A minibinder for a DUF72 domain-containing protein from Stenotrophomonas indicatrix

Here is our target, the DUF72 protein: SRMGRRPPGAAPPAPRPGAPPPPPPPPPPVRVACEPRHPSWFDDKADALLDDHGIARVAADPARVAGADQPGGARHWSYWRWHGQPRMYYSAYQQPQLCSLVAAAVEAAQAGEAWIILDNTAHGHAVPNALQLQSMLEHANA

And here is the 66-residue binder we start from: VSVRRVRVVDANPLRRGRVRDSRLRAFIEEILREFPSDGVTFAIPRIRRDPATGRLDIEDAVQRVQ

This is the structural model for those sequences.
Amino acid sequence: SRMGRRPPGAAPPAPRPGAPPPPPPPPPPVRVACEPRHPSWFDDKADALLDDHGIARVAADPARVAGADQPGGARHWSYWRWHGQPRMYYSAYQQPQLCSLVAAAVEAAQAGEAWIILDNTAHGHAVPNALQLQSMLEHANA
Amino acid sequence: VSVRRVRVVDANPLRRGRVRDSRLRAFIEEILREFPSDGVTFAIPRIRRDPATGRLDIEDAVQRVQ
Repeated sequence: SRMGRRPPGAAPPAPRPGAPPPPPPPPPPVRVACEPRHPSWFDDKADALLDDHGIARVAADPARVAGADQPGGARHWSYWRWHGQPRMYYSAYQQPQLCSLVAAAVEAAQAGEAWIILDNTAHGHAVPNALQLQSMLEHANA
Repeated sequence: VSVRRVRVVDANPLRRGRVRDSRLRAFIEEILREFPSDGVTFAIPRIRRDPATGRLDIEDAVQRVQ
């Protein structure tokens, strides 16, 4: 795809005439995940840019943009961050939601590491939700 | 087998704030120059060894870009 190029040299604004070119970006030393919330990050060009850098696009819940609940960017690893719903940061997740997440993460894990971060910490629900997910993963292995 | 590649972390112990590694920060800033940065968060998950106990632990540094 035309969107699969290394970070495009088309960074706006263009370098001023006569200025030295900017140095190339260093490769990422560790795994980096990116959680954008603006629609401009959810097209083939943005996806290819993230993939070229090995950056996973965060699969977010709730999704603020169509497709934001699906992993993207890097193909070799994945990262979910679930913030709580209906009350972001506060609500506990229920069994059906957690079951769906486990299924998606196990599927994604065939290609490489999958990370699930529970960020619904405001009322303490992230810990029990994480334990429930861990138990589900142990049962899926059996 | 793939189940062993799934890592679950509650965010309570996660560090929040600026990414400390200057090379990684420069890389993130270069990415942001190509797209609108409003409402973007970067996260760096890793497994680290707790120096006090010697046990493996999980760190996920998070940087929100405004």

Now the site. The binder's first strand pairs with target Ala114, Ile116 and Leu118, and its second with target Ala33 and Glu35. Its helix lies against target Trp41, Leu49, His53 and Ile55. Every structure and every change in binding that follows is a prediction, and nothing has been measured. Each mutant is made from the best design so far, which we call the parent, and replacements are always in the binder.

Mutant 1. We begin with Val9Phe + Glu30Phe + Ala43Asp + Pro45Leu. Val9 touches target Ile117, helical Glu30 has no steady partner, and on the second strand Ala43 meets target Tyr79 while Pro45 meets target Trp77, Tyr79 and Trp115. What this set produces is tighter predicted binding, so it becomes the parent. On the target, Phe9 adds Trp115, Phe30 finds Pro23, and Asp43 makes a hydrogen bond to Tyr79 and a salt bridge to Arg81. Leu45 has the backbone NH that proline lacks, and pairs with target Arg31. Any of these could help, and we cannot divide the credit.

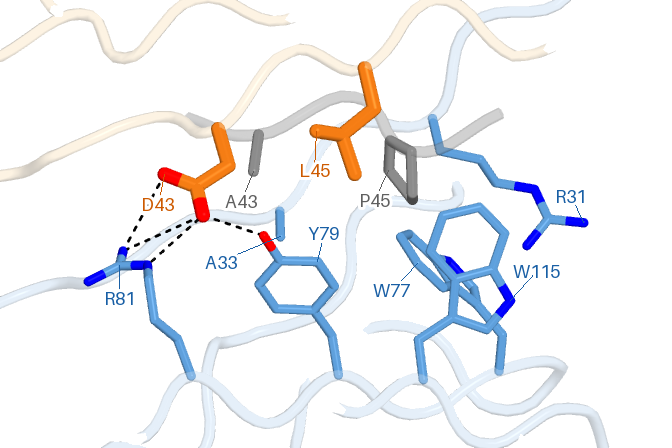
Pro45Leu and Ala43Asp near target Arg31, Tyr79, Arg81 and Trp115, with old side chains gray, new ones orange and target residues blue. Throughout, dashed lines are the polar contacts of just the one model drawn; the discussion ignores those that don't recur across predictions.

Mutant 2. Next is Ile31Leu + Ile47Leu. Helical Ile31 touches target Val32 and Ile55; Ile47, on the second strand, pairs with the backbone of target Pro29 and lies against Pro29, Arg31 and Trp115. The predicted affinity comes out ahead of the parent's, and both replacements stay. Leu47 keeps the same partners, while Leu31 shifts to target Leu49 and binder Glu34 gains a salt bridge to target Lys45. The helix may sit better, since leucine suits helices more than isoleucine does, but neither replacement is tested alone.

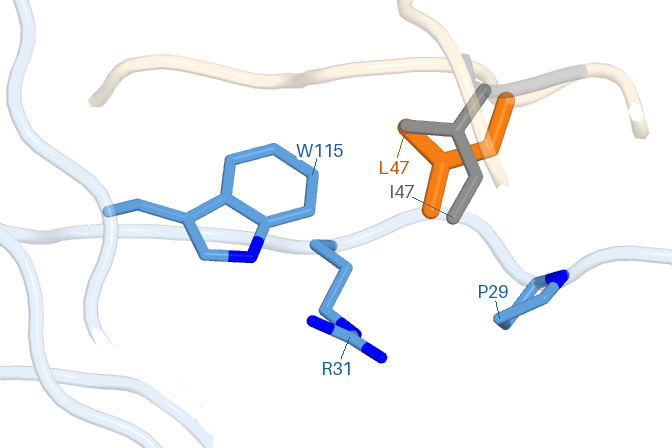
Ile47Leu beside target Pro29, Arg31 and Trp115.

Mutant 3. Consider Arg48Trp + Leu56Glu. Arg48, on the second strand, has no regular partner, and Leu56, on the third, rests on target Pro29. With these applied, binding should weaken, so we keep the parent. Neither new side chain engages the target, and binder Leu47 loses its hold on target Pro29. Trading a nonpolar neighbor for a charge may loosen that end of the strand, though the tryptophan could also contribute.

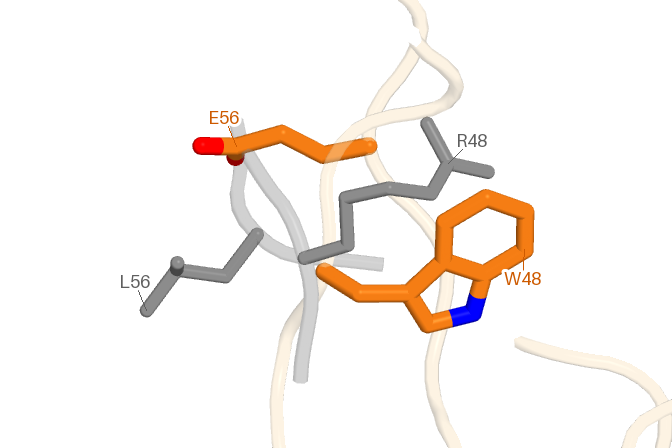
Leu56Glu and Arg48Trp, with the old binder laid onto the new pose and no target residue close enough to draw.

Mutant 4. Leu47Pro replaces the residue that pairs with target Pro29 and touches target Arg31 and Trp115. The computed call is strongly unfavorable. Pro47 keeps only the Trp115 contact. Proline cannot donate a backbone hydrogen bond and fits poorly in a strand, which probably explains the lost pairing.

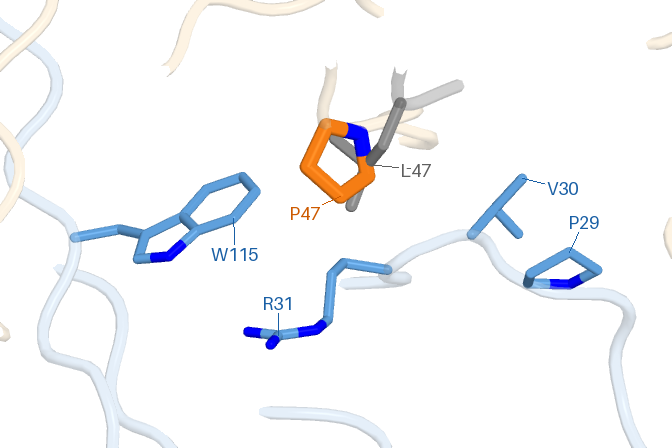
Leu47Pro with target Pro29, Val30, Arg31 and Trp115.

Mutant 5. Arg33Val changes a helix residue with no lasting target contact. This mutant is predicted to perform far worse than the parent, and no reliable bound arrangement emerges. The contacts do not explain this. Valine favors helices less than arginine does, so the binder's own fold may suffer.

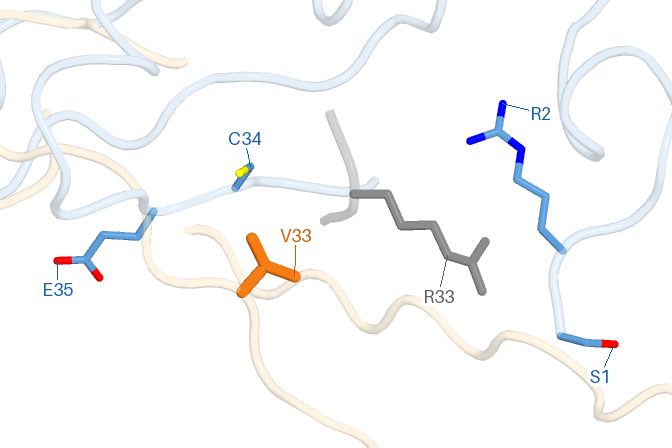
Arg33Val laid onto the parent's pose, near target Ser1, Arg2, Cys34 and Glu35.

Mutant 6. Now take Arg5Gln + Leu31Tyr + Glu34Asp + Leu56Asp. On the target, loop residue Arg5 hydrogen-bonds to the backbone of Ala109 and Gln110, Leu31 touches Leu49, Glu34 forms a salt bridge with Lys45, and Leu56 touches Pro29. The prediction places this mutant below the parent. Gln5 gives up those hydrogen bonds, Tyr31 moves to target His53, and neither aspartate finds a partner. Shorter side chains at 5 and 34 may fall short, but the loss could come from any of the four.

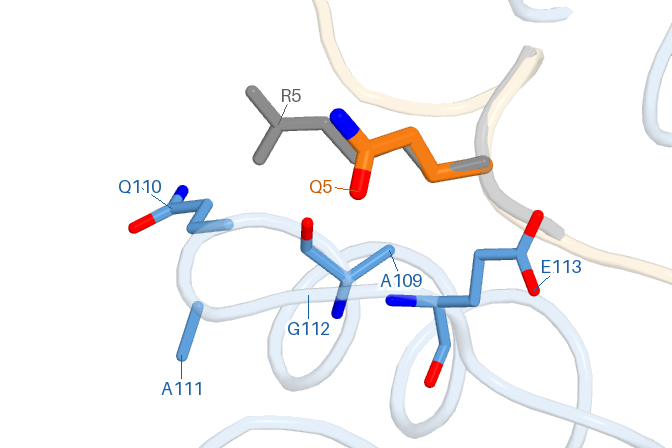
Arg5Gln beside the target stretch from Ala109 to Glu113.

Mutant 7. In Leu31Lys + Thr41Val, we replace the leucine on target Leu49 and a second-strand threonine that pairs with target Glu35 and hydrogen-bonds to target Arg37. What this pair produces is much weaker predicted binding. Lys31 only grazes target Val32 and His53, while Val41 keeps the pairing but has no hydroxyl for Arg37. A charge on the helix's nonpolar face is a plausible cause, although it is not isolated here.

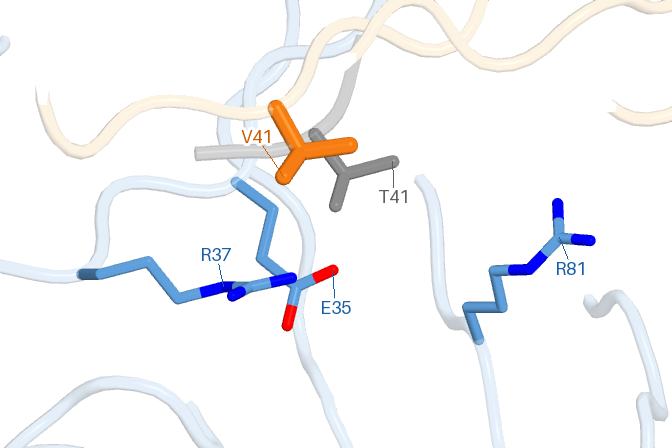
Thr41Val near target Glu35, Arg37 and Arg81.

Mutant 8. Leu45Asp alters the second strand where it pairs with target Arg31 and nestles against target Tyr79 and Trp115. The predicted affinity comes out far behind the parent's, and the binder cannot be placed with any certainty. Aspartate is short, charged and costly to strip of water, so it probably cannot stand in for leucine against two aromatic rings, even with an arginine nearby.

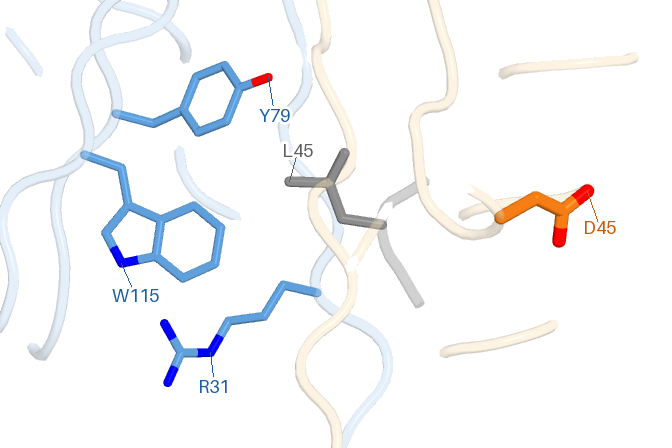
Leu45Asp laid onto the parent's pose, with target Arg31, Tyr79 and Trp115.

Mutant 9. Arg48Phe returns, by itself, to a strand position without a steady target partner. When it is applied, predicted binding weakens sharply. Phe48 finds no partner either, and distant contacts slip, including binder Val3 on target Val106. Nothing local explains the drop. Both aromatics tried here appear in poorer mutants, so perhaps this position prefers a polar side chain.

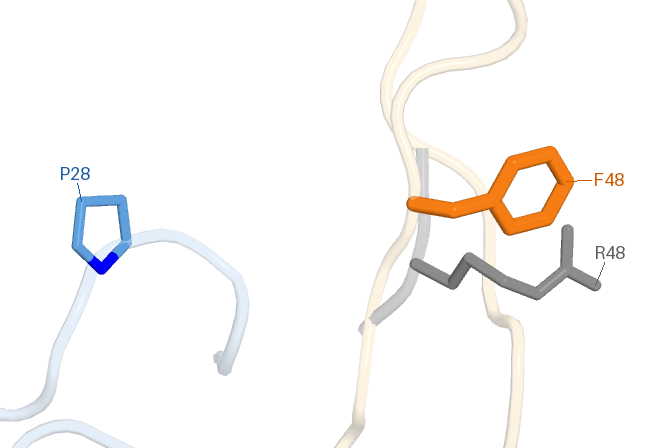
Arg48Phe near target Pro28.

Mutant 10. Gly39Tyr + Thr41Gly acts on the start of the second strand, where Gly39 bonds through its backbone to target Arg37, and Thr41 bonds to target Glu35 and Arg37. The computed verdict is heavily unfavorable. Tyr39 now leans on Arg37, and Gly41 keeps only the Glu35 pairing. Glycine at 41 may leave the strand too flexible, or position 39 may need glycine's backbone freedom.

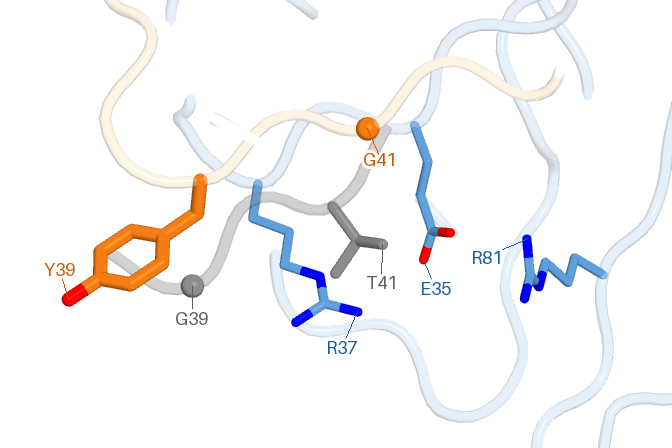
Thr41Gly and Gly39Tyr with target Glu35, Arg37 and Arg81.

Mutant 11. Next comes Ser2Glu + Val40Lys. Ser2, in the opening loop, touches target Ala109, and Val40, on the second strand, sits against target Pro36 and Trp41. The mutant is expected to perform far worse than the parent, and it yields no trustworthy complex. Lysine in that nonpolar niche seems the likelier problem, though we cannot clear the glutamate.

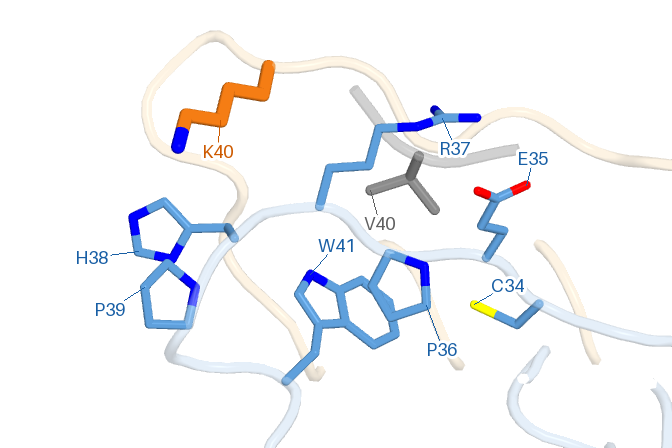
Val40Lys laid onto the parent's pose, near target Pro36, Arg37 and Trp41.

Mutant 12. Phe30Arg replaces a helix residue that, in the current parent, lies on target Leu49. The prediction puts it far below the parent. Arg30 makes no lasting contact, just as the original glutamate made none. This suggests that Leu49 is better served by a nonpolar surface than by a charge of either sign.

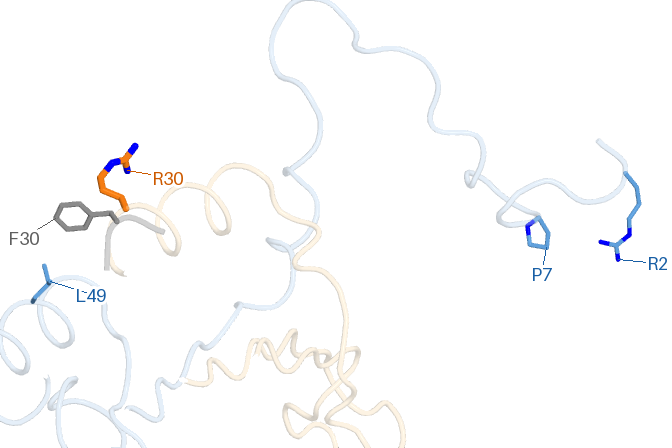
Phe30Arg with target Arg2, Pro7 and Leu49.

Mutant 13. Here we have Val8Phe + Ala11Trp + Ile44Gln + Arg49Tyr. On the target, first-strand Val8 fits among Ile116, Ala130, Leu133 and Gln134, and Ala11 pairs with Leu118 and touches Asp119. Second-strand Ile44 brushes target Val30 to Val32, while Arg49 has no regular partner. What these produce is far weaker predicted binding, with no dependable placement. Large rings at 8 and 11 may crowd the strand off the target, but the other two replacements could matter too.

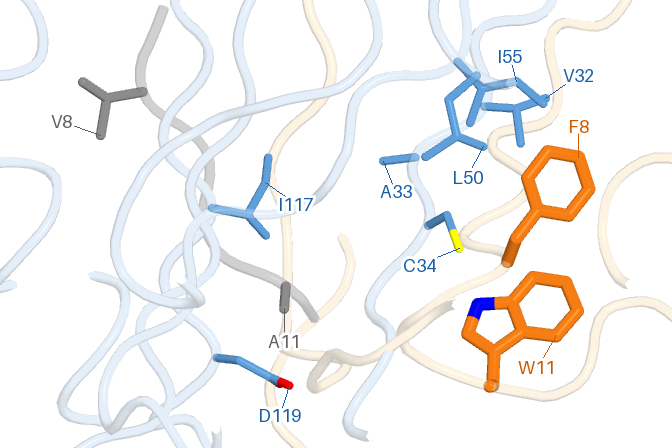
Val8Phe and Ala11Trp laid onto the parent's pose, with target Val32, Ala33, Cys34, Leu50, Ile55, Ile117 and Asp119.

Mutant 14. Phe27Ile changes a helix residue that touches target His53 and Ile55. Its predicted affinity comes out ahead, and it becomes the parent. Ile27 keeps only His53, while binder Leu31 gains target Leu50, so the smaller side chain may let the helix settle more snugly. Binder Thr41 loses its hydrogen bond to target Arg37, which suggests that bond is dispensable.

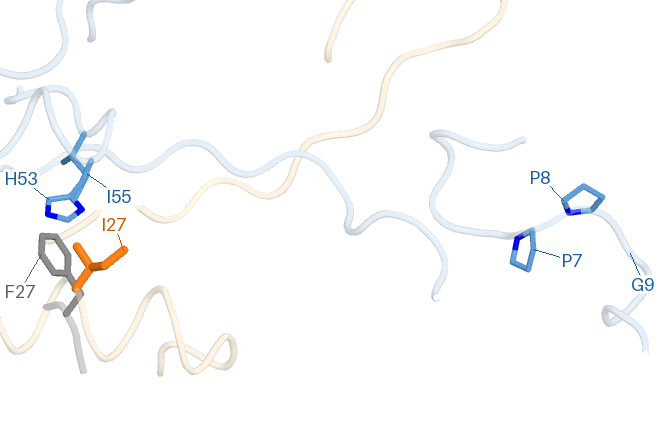
Phe27Ile near target His53 and Ile55.

Mutant 15. Now Val8Leu + Phe9Trp + Pro36Leu + Asp43Tyr. On the target, Val8 occupies the pocket by Ile116 and Leu133, Phe9 covers Trp115 and Ile117, loop residue Pro36 meets His38, Ser40 and Trp41, and Asp43 bonds to Tyr79 and Arg81. With these applied, binding should weaken greatly, and no credible complex appears. All four are larger, and tyrosine cannot form the salt bridge, so crowding and lost charge pairing are both candidates.

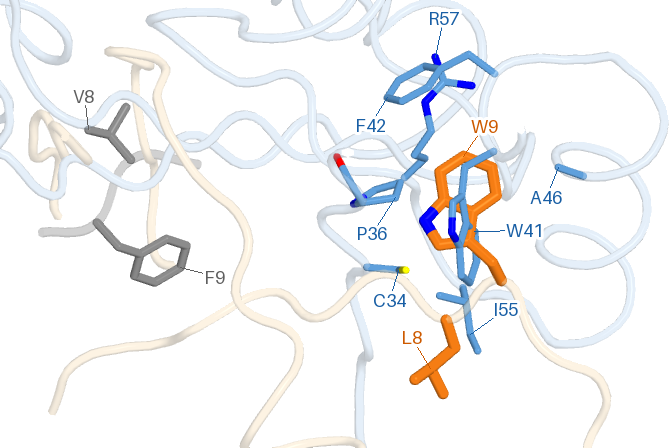
Val8Leu and Phe9Trp laid onto the parent's pose, with target residues including Cys34, Trp41, Phe42 and Ile55.

Mutant 16. Take Thr41Tyr + Asp43Trp + Ile44Tyr + Leu56Asn. Thr41 pairs with target Glu35, Asp43 holds target Tyr79 and Arg81, Ile44 skims target Val30 to Val32, and Leu56 just reaches target Glu113. The computed call is strongly unfavorable. On the target, Tyr41 touches Arg37, Trp43 lies on Arg81 and hydrogen-bonds to Glu35, and Tyr44 meets Val30; Asn56 has no steady partner. The new contacts may not repay the loss of Asp43's bonds, though no replacement is isolated.

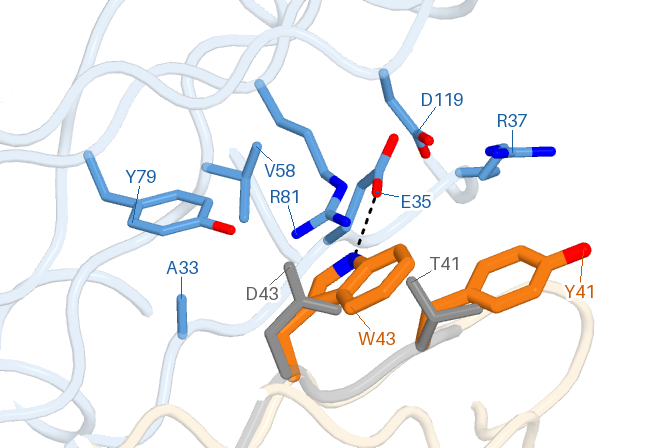
Asp43Trp and Thr41Tyr with target Glu35, Arg37, Tyr79 and Arg81.

The best design overall is therefore mutant 14: VSVRRVRVFDANPLRRGRVRDSRLRAIIEFLLREFPSDGVTFDILRLRRDPATGRLDIEDAVQRVQ

It carries Val9Phe + Phe27Ile + Glu30Phe + Ile31Leu + Ala43Asp + Pro45Leu + Ile47Leu. It is predicted to bind far better than the starting design, and its interface is modelled with confidence.

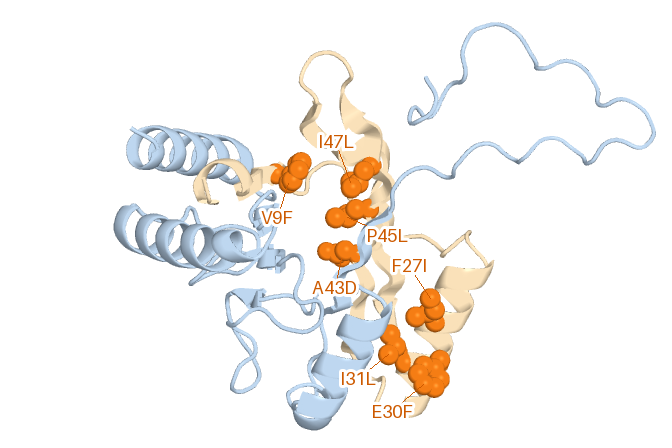
The whole final complex, with the target pale blue, the binder pale orange and side chains that differ from the start as orange spheres.

So what does this target want? The predictions favor two binder strands with their backbones free to pair, one along target Ala114 to Leu118 and the other along target Pro29 to Glu35. They favor nonpolar side chains around target Trp115, namely Phe9, Leu45 and Leu47, and a helix offering Ile27, Phe30 and Leu31 to target Leu49, Leu50 and His53. With less certainty, since these positions change only in groups, they favor compact valines at binder 8 and 40, Asp43 facing target Tyr79 and Arg81, and Arg5 reaching the backbone of target Ala109 and Gln110.

In the binder, they argue against proline at 47 and charges at 30 or 45, and more tentatively against charges at 31, 40 or 56 and added bulk at 8. They also favor keeping Arg33 and Arg48, where replacement is costly even though neither holds the target directly.